# Mutational analysis of an antibody Fv designed against a Thalassotalea SRPBCC protein

The target is an SRPBCC domain-containing protein from Thalassotalea.

Target sequence: MEQSFTSSFCIAAKPASIYSALTLDICKWWTENATCACKIGDLLSVHFENNTHWVMTVAEATPCHSLVWHVTEAFHDLTSLAQKDEWLGTNIIWQLEEQKNATKVTVTHNGLVPSLYCYQVCQSGWQHYLASLQAYLESGQGNPYH

Starting Fv, numbered sequentially within each chain: VH: EVQLVESGGGLVQPGKSLKLSCEASGFDFSRKLMHWVRQAPGRGLESVAYIRTGGIRTKYADAVKGRFTVSRDNAKNLLFLQMNILKSEDTAMYYCARDQPKQAYWGQGTMVTVSS VL: DIQMTQSPSSLPASLGDRVTINCQASQDVYRILNWYQQKPGKAPKLLIYYAKILADGVPSRFSGSGSGRDSSFTISSLESEDIGSYYCQQFPNLSVTFGPGTKLEIK

The two are predicted to dock like this:
């Protein structure tokens, strides 16, 4: 069985600050063309170059502890991709675990597996924007897509 | 207003073929996962086939693999189910469905009866 | 694929009763789960999405809950129009499966 993309790292911030970045400040670390959501059933969206965009619905929310996004719309506008909707129906699972002077953040993109056409591009994208999230929370300056 | 209208059901002999159609309106069909669900008389709901927005990736129930083919025409807002080598156990009401939690929507169904 | 179970398979109950139907998945469904009501001869009707949110026009006597692999559906006070079959349905990773259903009958 293929393993879904997962990344685990520590951010020098409190769980509440990280949770706020995931629910209120997506435009500061992921893409400036974004909408945010915090309540179960609400939509958040992220838009990139051309028609590339994803819409997620908040499926689970436990403030300062965990957050689940269910991808309900997906279009990855790269001509090299035979399938442009591969995030559709996948889940992005955030888990926050407070530690001594940091918070351990684990993100699992359940359904983003190596056999997908978009895996390598999306793995690189996640690594870039998770670094942006950490930079935003630790220095106040992220590197979102403009 | 969202509508899903199935057609193409009927009485057919075992071993024969039938093609179901579903016409969608009231939403952006090209951006939605679509699903065929069936229900044999007196039985529960069974997932038959689903198809992604691009029409390339599909999934089938084991009972219909190799016999049924799901396809879509996004320009015409049509979903299809080609049913080959029909068996009596394929007798069911066949529903066209839009496959999302909040926006789940079902057509009224079309009845397929497979008997001599 | 995720296997779904649902209990009970048949539920006789009296008007005004509180009734609960349970659904269990073989793995975590992250509350990405719907509940449907199906009347005889009709297509299923969406009642609950994301395990606990009422669909538009659904009476407040219906409710849902769930976490992890376990979800439940409750009618707080059974009414005569609530007879029918009830199904849970999950949506993880583009794999869609239904629970086997619960037939709710009023005595």
């Amino acid at each position: 069985m293929e393993q879904s993309f997962t990344s685990s790292f520590c951010i020098a911030a409190k769980p509440a600050s990280i949770y706020s970045a995931l629910t209120l400040d997506i435009c500061k670390w992921w893409t400036e063309n974004a909408t945010c959501a915090c309540k179960i059933g609400d939509l958040l969206s992220v838009h990139f170059e051309n028609n590339t965009h994803w819409v997620m619905t908040v499926a689970e929310a436990t403030p300062c502890h965990s957050l689940v996004w269910h991808v309900t719309e997906a279009f990855h506008d790269l001509t090299s991709l035979a399938q442009k909707d591969e995030w559709l129906g996948t889940n992005i699972i955030w888990q926050l675990e407070e530690q001594k002077n940091a918070t351990k953040v684990t993100v699992t993109h359940n359904g983003l597996v190596p056999s997908l056409y978009c895996y390598q591009v999306c793995q690189s994208g996640w690594q870039h924007y998770l670094a942006s999230l950490q930079a935003y929370l630790e220095s106040g300056q992220g590197n979102p897509y403009h | 207003e969202v509508q899903l209208v199935e057609s193409g059901g009927g009485l057919v002999q075992p071993g024969k073929s039938l093609k179901l159609s579903c016409e969608a309106s009231g939403f952006d069909f090209s951006r939605k996962l679509m699903h065929w669900v069936r229900q044999a008389p007196g039985r529960g709901l069974e997932s038959v086939a689903y198809i992604r927005t691009g029409g390339i990736r599909t999934k089938y129930a084991d009972a219909v693999k190799g016999r049924f083919t799901v396809s879509r025409d996004n320009a015409k807002n049509l979903l299809f189910l080609q049913m080959n080598i029909l068996k009596s156990e394929d007798t069911a009401m066949y529903y066209c469905a839009r496959d999302q939690p909040k926006q789940a929507y079902w057509g009224q169904g079309t009845m397929v009866t497979v008997s001599s | 694929d995720i296997q779904m179970t649902q209990s009970p398979s048949s539920l006789p109950a009296s008007l005004g009763d509180r009734v609960t139907i349970n659904c269990q998945a073989s793995q975590d469904v992250y509350r990405i789960l719907n509940w449907y009501q199906q009347k005889p001869g009709k297509a299923p009707k969406l009642l609950i999405y994301y395990a606990k949110i009422l669909a538009d026009g659904v009476p407040s006597r219906f409710s849902g809950s769930g976490s992890g692999r376990d979800s439940s559906f409750t009618i707080s006070s059974l009414e005569s129009e609530d007879i029918g079959s009830y199904y849970c349905q999950q949506f993880p990773n583009l794999s869609v499966t239904f629970g086997p259903g619960t037939k709710l009958e009023i005595k």

All structures and effects on binding described here are computed predictions, not measurements.

## VH P101S + VL Y50G

The variant VH P101S + VL Y50G ranks far lower than the starting design, which remains the current lead. Originally, VH P101 in CDR-H3 rests against target H70, while VL Y50 in CDR-L2 covers target strand residues T57, A59 and H70 and hydrogen-bonds to the histidine. The variant cannot be placed reliably on the target. Removing both rings around target H70 is a plausible cause, but their separate effects are unresolved.

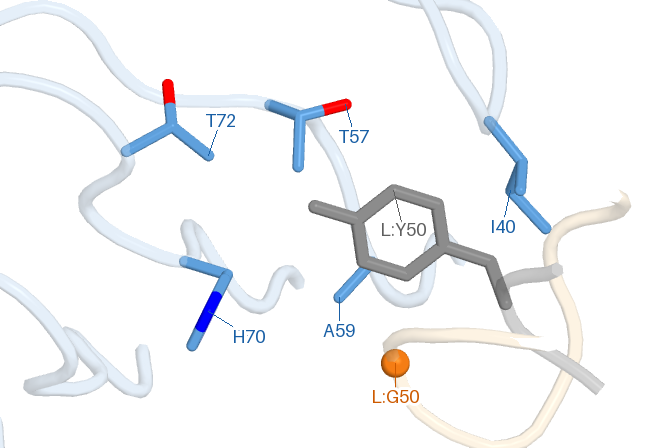
VL Y50G beside target T57, A59 and H70, with the old side chain in gray, the new one in orange and target residues in blue. In every panel, a dashed line is a polar contact in that particular model; only those that persist from model to model count as bonds in the text.

## VH P101N + VL N93R

Combining VH P101N with VL N93R is predicted to impair binding severely, and neither is kept. These mutations replace the proline against target H70 and the CDR-L3 asparagine against target N110, and no dependable binding geometry emerges. A looser CDR-H3, a poorly accommodated arginine or both could be responsible.

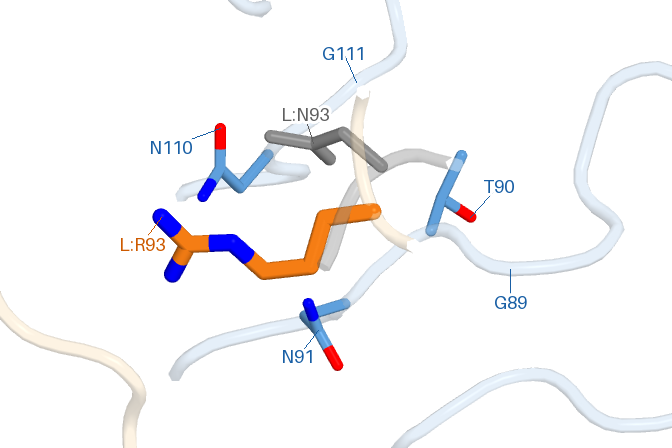
VL N93R near target G89, N91 and N110.

## VL L94K

VL L94K is far inferior by the score and is discarded. In the current lead, this CDR-L3 leucine lies against target G89; with lysine, the complex has no well-defined arrangement. Glycine leaves the strand backbone exposed for close packing, which probably suits leucine better than a charged side chain that is costly to shield from water.

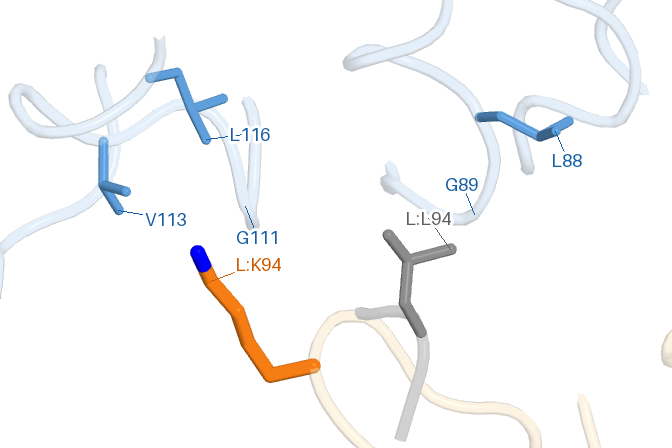
VL L94K with target L88, G89, V113 and L116.

## VH R52N

VH R52N is predicted to improve binding and gives a new current lead. The CDR-H2 arginine contacts target D85 and E86, forming a salt bridge with D85 and a hydrogen bond to its backbone, whereas asparagine only grazes target Q83. New hydrogen bonds join VH T53 to target Q83 and VH R57 to target S115. Meanwhile, VH R57 loses its salt bridge with target E86, and VL Y50 its hydrogen bond to target H70. The shorter residue may let CDR-H2 settle into a fit that outweighs these losses.

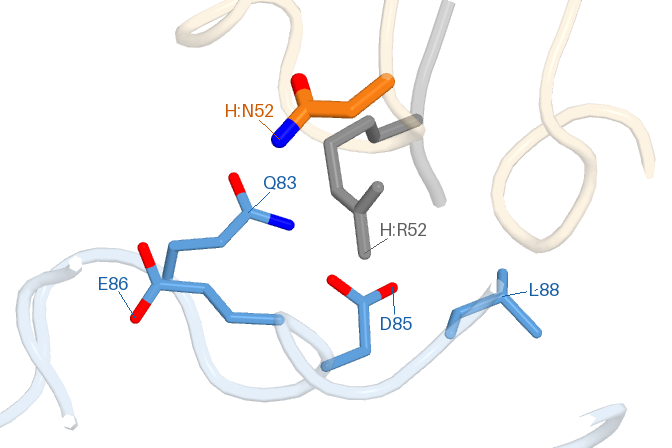
VH R52N facing target Q83, D85 and E86.

## VL K52Q + VL I53L

With VL K52Q + VL I53L, the modelled interface improves, and both mutations are carried forward. In CDR-L2, VL K52 has no persistent target contact, but its glutamine replacement reaches the target loop residue I40. Leucine at VL 53 preserves the isoleucine's contact with that same residue. Closer packing there or removal of the positive charge may help, although neither mutation can be credited individually.

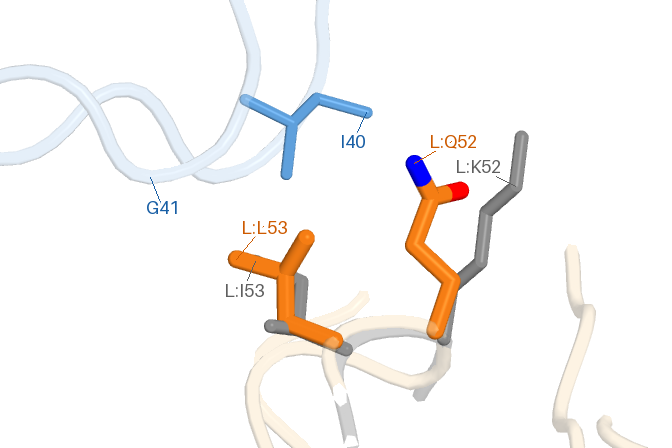
VL K52Q + VL I53L beside target I40 and G41.

## VL R31S

VL R31S is superior by the score and joins the current lead. The CDR-L1 arginine spans target I40, A59 and E60, while serine touches only E60. The reduced contact does not itself explain the gain. One possibility is that arginine, which forms no salt bridge here, costs more to confine than its contacts return.

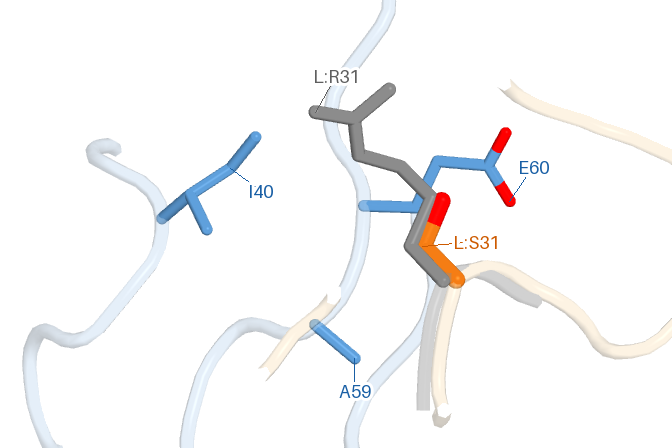
VL R31S with target I40, A59 and E60.

## VH L33I + VL Y50G

The pair VH L33I + VL Y50G is predicted to diminish binding sharply and is rejected. In the current lead, VH L33 in CDR-H1 meets target L88, and VL Y50 covers target T57, A59 and H70, with its hydrogen bond to H70 present again. The variant yields no credible bound arrangement. Loss of the tyrosine ring is the more drastic change and the likelier cause, though this pair does not isolate it.

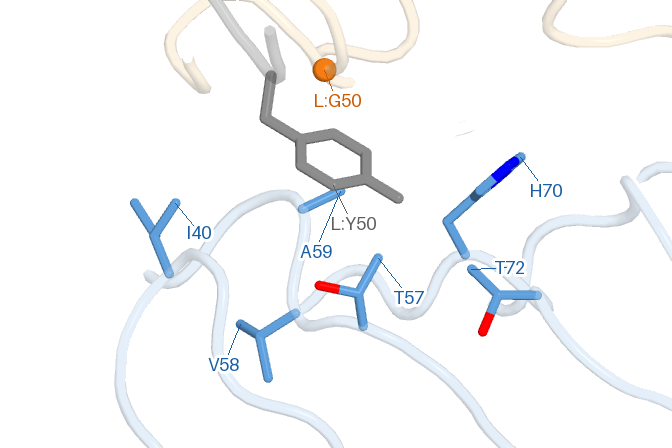
VL Y50G opposite target T57, A59 and H70.

## VL Y50F

VL Y50F ranks about level with the current lead, so tyrosine stays. Phenylalanine preserves the packing against target T57, A59 and H70 but lacks the hydroxyl that bonds to H70. Elsewhere, the backbone of VL P92 gains a hydrogen bond to target N91. The ring appears to matter more than the hydroxyl, although the new bond may offer some compensation.

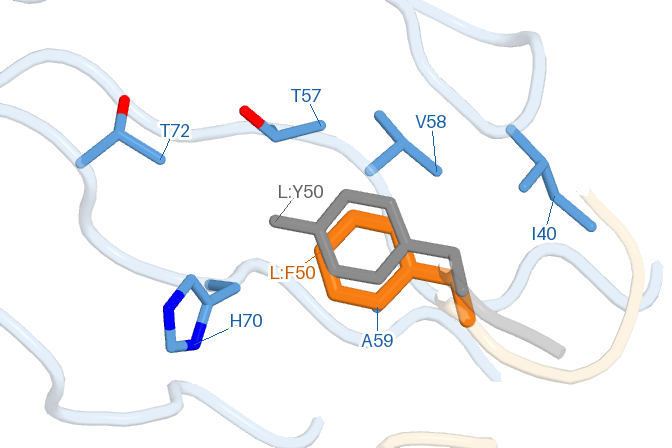
VL Y50F with target T57, A59 and H70.

## VL S31G

Predicted binding is essentially unchanged by VL S31G, which is not adopted. Serine sits against target E60, whereas glycine only brushes target A59 and E60. This suggests that the earlier gain at VL 31 owes more to removing arginine than to any specific interaction of serine.

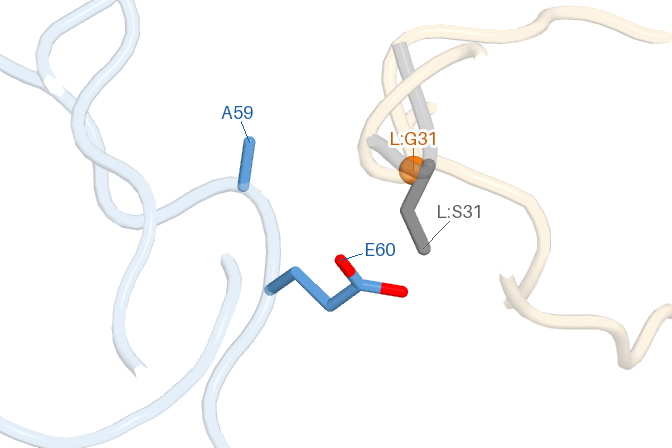
VL S31G beside target A59 and E60.

## VL S31G + VL V96Y

VL S31G + VL V96Y is comparable by the score, and the current lead stands. Glycine again makes only marginal contact with target A59 and E60, and neither valine nor tyrosine at VL 96 in CDR-L3 engages the target consistently. The VL P92 backbone gains hydrogen bonds to target N91 and N110, while VL N93 loses its packing against target N110. These shifts may be minor or may cancel out.

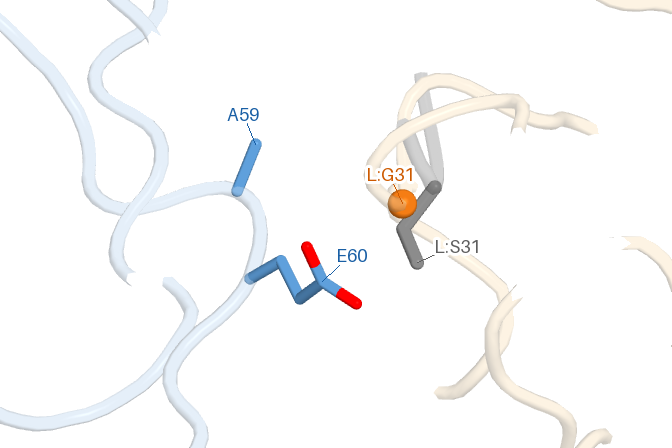
The VL S31G mutation of this pair, with target A59 and E60.

## VH L33D + VL Q52T

The modelled interface deteriorates markedly with VH L33D + VL Q52T, and both are dropped. Aspartate retains little of the leucine's contact with target L88, and VL N93 no longer rests against target N110. At VL 52, glutamine only skims target I40 in the current lead, and threonine does likewise. A short, charged side chain facing a target leucine is therefore the more probable liability, though the two mutations are not separated.

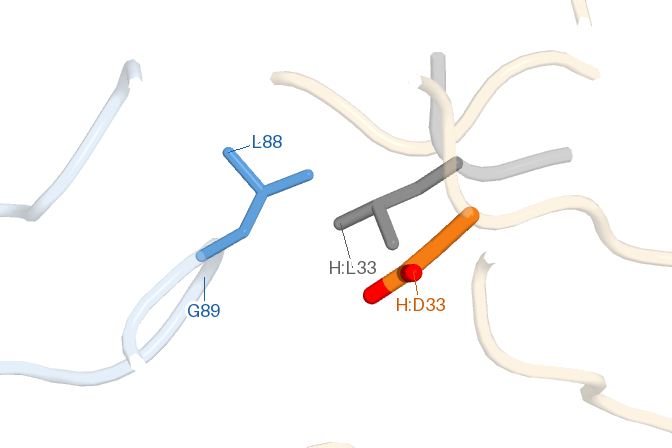
VH L33D near target L88 and G89.

## VL Y50A

VL Y50A ranks far lower than the current lead and is not kept. Alanine removes both the ring that covers target T57, A59 and H70 and the hydroxyl that bonds to H70, and the Fv's position on the target becomes uncertain. Together with the tolerated phenylalanine, this single mutation points to a need for a broad side chain over these strands. It also suggests that VL Y50G alone could account for the poor ranking of both variants containing it.

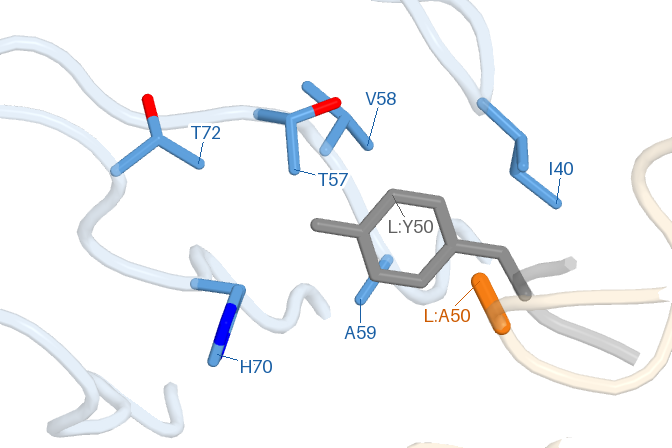
VL Y50A facing target T57, A59 and H70.

## VH G54S

VH G54S leaves the ranking about the same, and glycine is retained. This CDR-H2 glycine lightly touches target Q83 and D85, while serine keeps only the faint contact with Q83. The position seems peripheral, with room for a small side chain but no evident use for its hydroxyl.

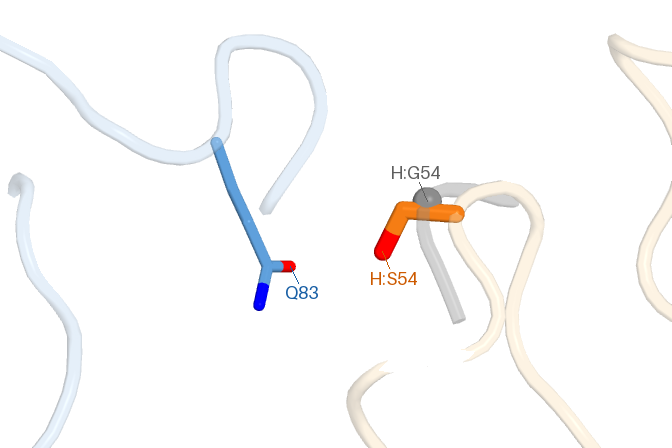
VH G54S beside target Q83.

## VH L33E + VL F91Y

The variant VH L33E + VL F91Y is inferior by the score and is set aside. Glutamate maintains the leucine's contact with target L88. Tyrosine at VL 91 in CDR-L3 reaches target H70, where phenylalanine has no stable contact, and VH P101 gains packing against target T72. The added contacts do not account for the decline. Placing a carboxylate against hydrophobic target L88 may be the cost, as suspected for aspartate, but an effect of VL F91Y cannot be excluded.

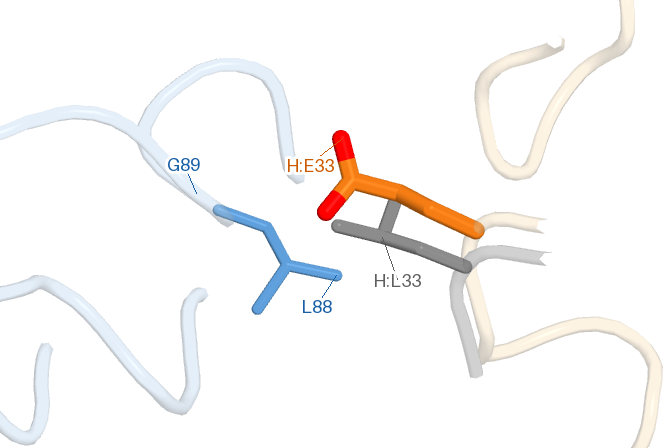
VH L33E with target L88 and G89.

## VL Y30F + VL P92L

VL Y30F + VL P92L is predicted to boost binding, and the variant becomes the current lead. Phenylalanine in CDR-L1 keeps the tyrosine's contacts with target V68 and I93. In CDR-L3, proline scarcely reaches target N91 and N110, whereas leucine packs against both and hydrogen-bonds to them through its backbone.

Nearby, VL N93 exchanges packing for a hydrogen bond with target N110, VL I32 shifts from target H70 to V68, and VL Y50 loses its hydrogen bond to target H70. Replacing proline frees a backbone NH and relaxes the loop, which may favor pairing with the target asparagines. A contribution from the less polar ring at VL 30 also remains possible.

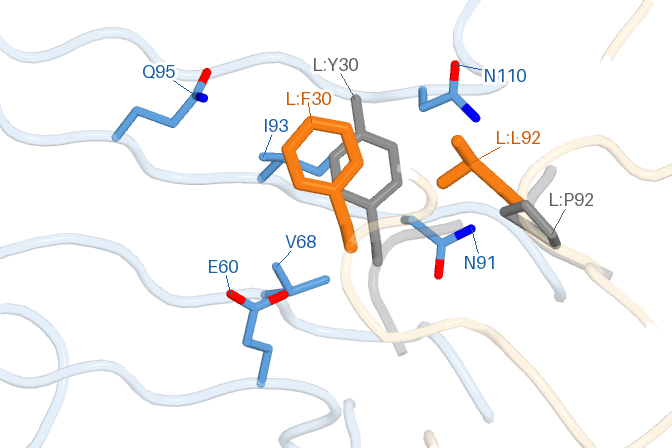
VL Y30F + VL P92L with target V68, N91, I93 and N110.

## VH L33I

VH L33I has no appreciable effect on predicted binding, so leucine remains. Either isomer packs against target L88, and in the variant VL Y50 regains its hydrogen bond to target H70. Hydrophobic character appears more important here than branching, which further implicates the tyrosine's removal in the earlier VH L33I + VL Y50G result.

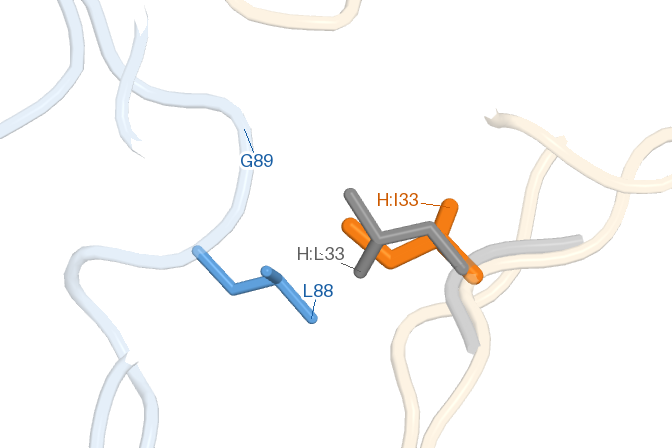
VH L33I beside target L88 and G89.

## Final design

The best design carries VH R52N and VL Y30F + R31S + K52Q + I53L + P92L. It ranks far higher than the starting Fv, and its interface is predicted with confidence.

Final sequence: VH: EVQLVESGGGLVQPGKSLKLSCEASGFDFSRKLMHWVRQAPGRGLESVAYINTGGIRTKYADAVKGRFTVSRDNAKNLLFLQMNILKSEDTAMYYCARDQPKQAYWGQGTMVTVSS VL: DIQMTQSPSSLPASLGDRVTINCQASQDVFSILNWYQQKPGKAPKLLIYYAQLLADGVPSRFSGSGSGRDSSFTISSLESEDIGSYYCQQFLNLSVTFGPGTKLEIK

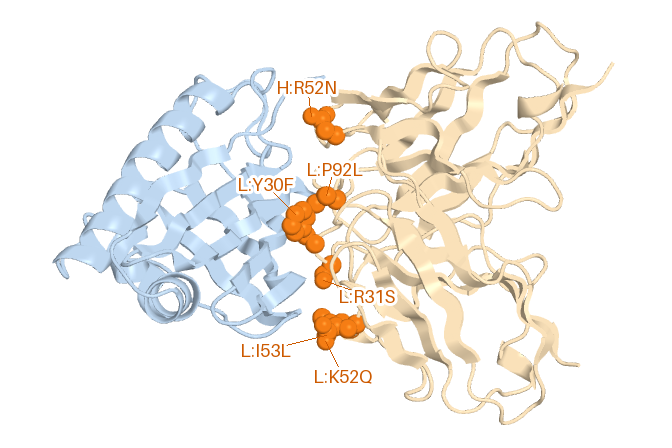
The final complex, with the target in pale blue, the binder in pale orange and side chains that differ from the start as orange spheres.

## What the predictions favor

On the target's strands, the predictions favor broad nonpolar coverage. The clearest requirement is an aromatic ring at VL 50 over target T57, A59 and H70, with tyrosine and phenylalanine performing alike. Leucine suits VL 94 against target G89, and leucine or isoleucine suits VH 33 against the adjacent target loop residue L88. Further packing comes from VL F30 on target V68 and I93, VL L53 on target I40, and VH P101 on target H70, although none of these positions is varied alone.

At the polar patches, the favored design relies on hydrogen bonds. VH N52 and T53 bond to target Q83, VH T53 also to target D85, and VH R57 to target S115. The VL L92 backbone engages target N91 and N110, with VL N93 adding a bond to the latter. A small residue, serine or glycine, suffices at VL 31 beside target E60.

The predictions disfavor truncating VL 50 or placing lysine at VL 94. On the weaker evidence of paired mutations, they also disfavor acidic residues at VH 33 and replacing VH P101 with serine or asparagine. An acidic target residue does not necessarily call for arginine: at both VH 52 and VL 31, a smaller neutral side chain ranks higher despite making less direct contact.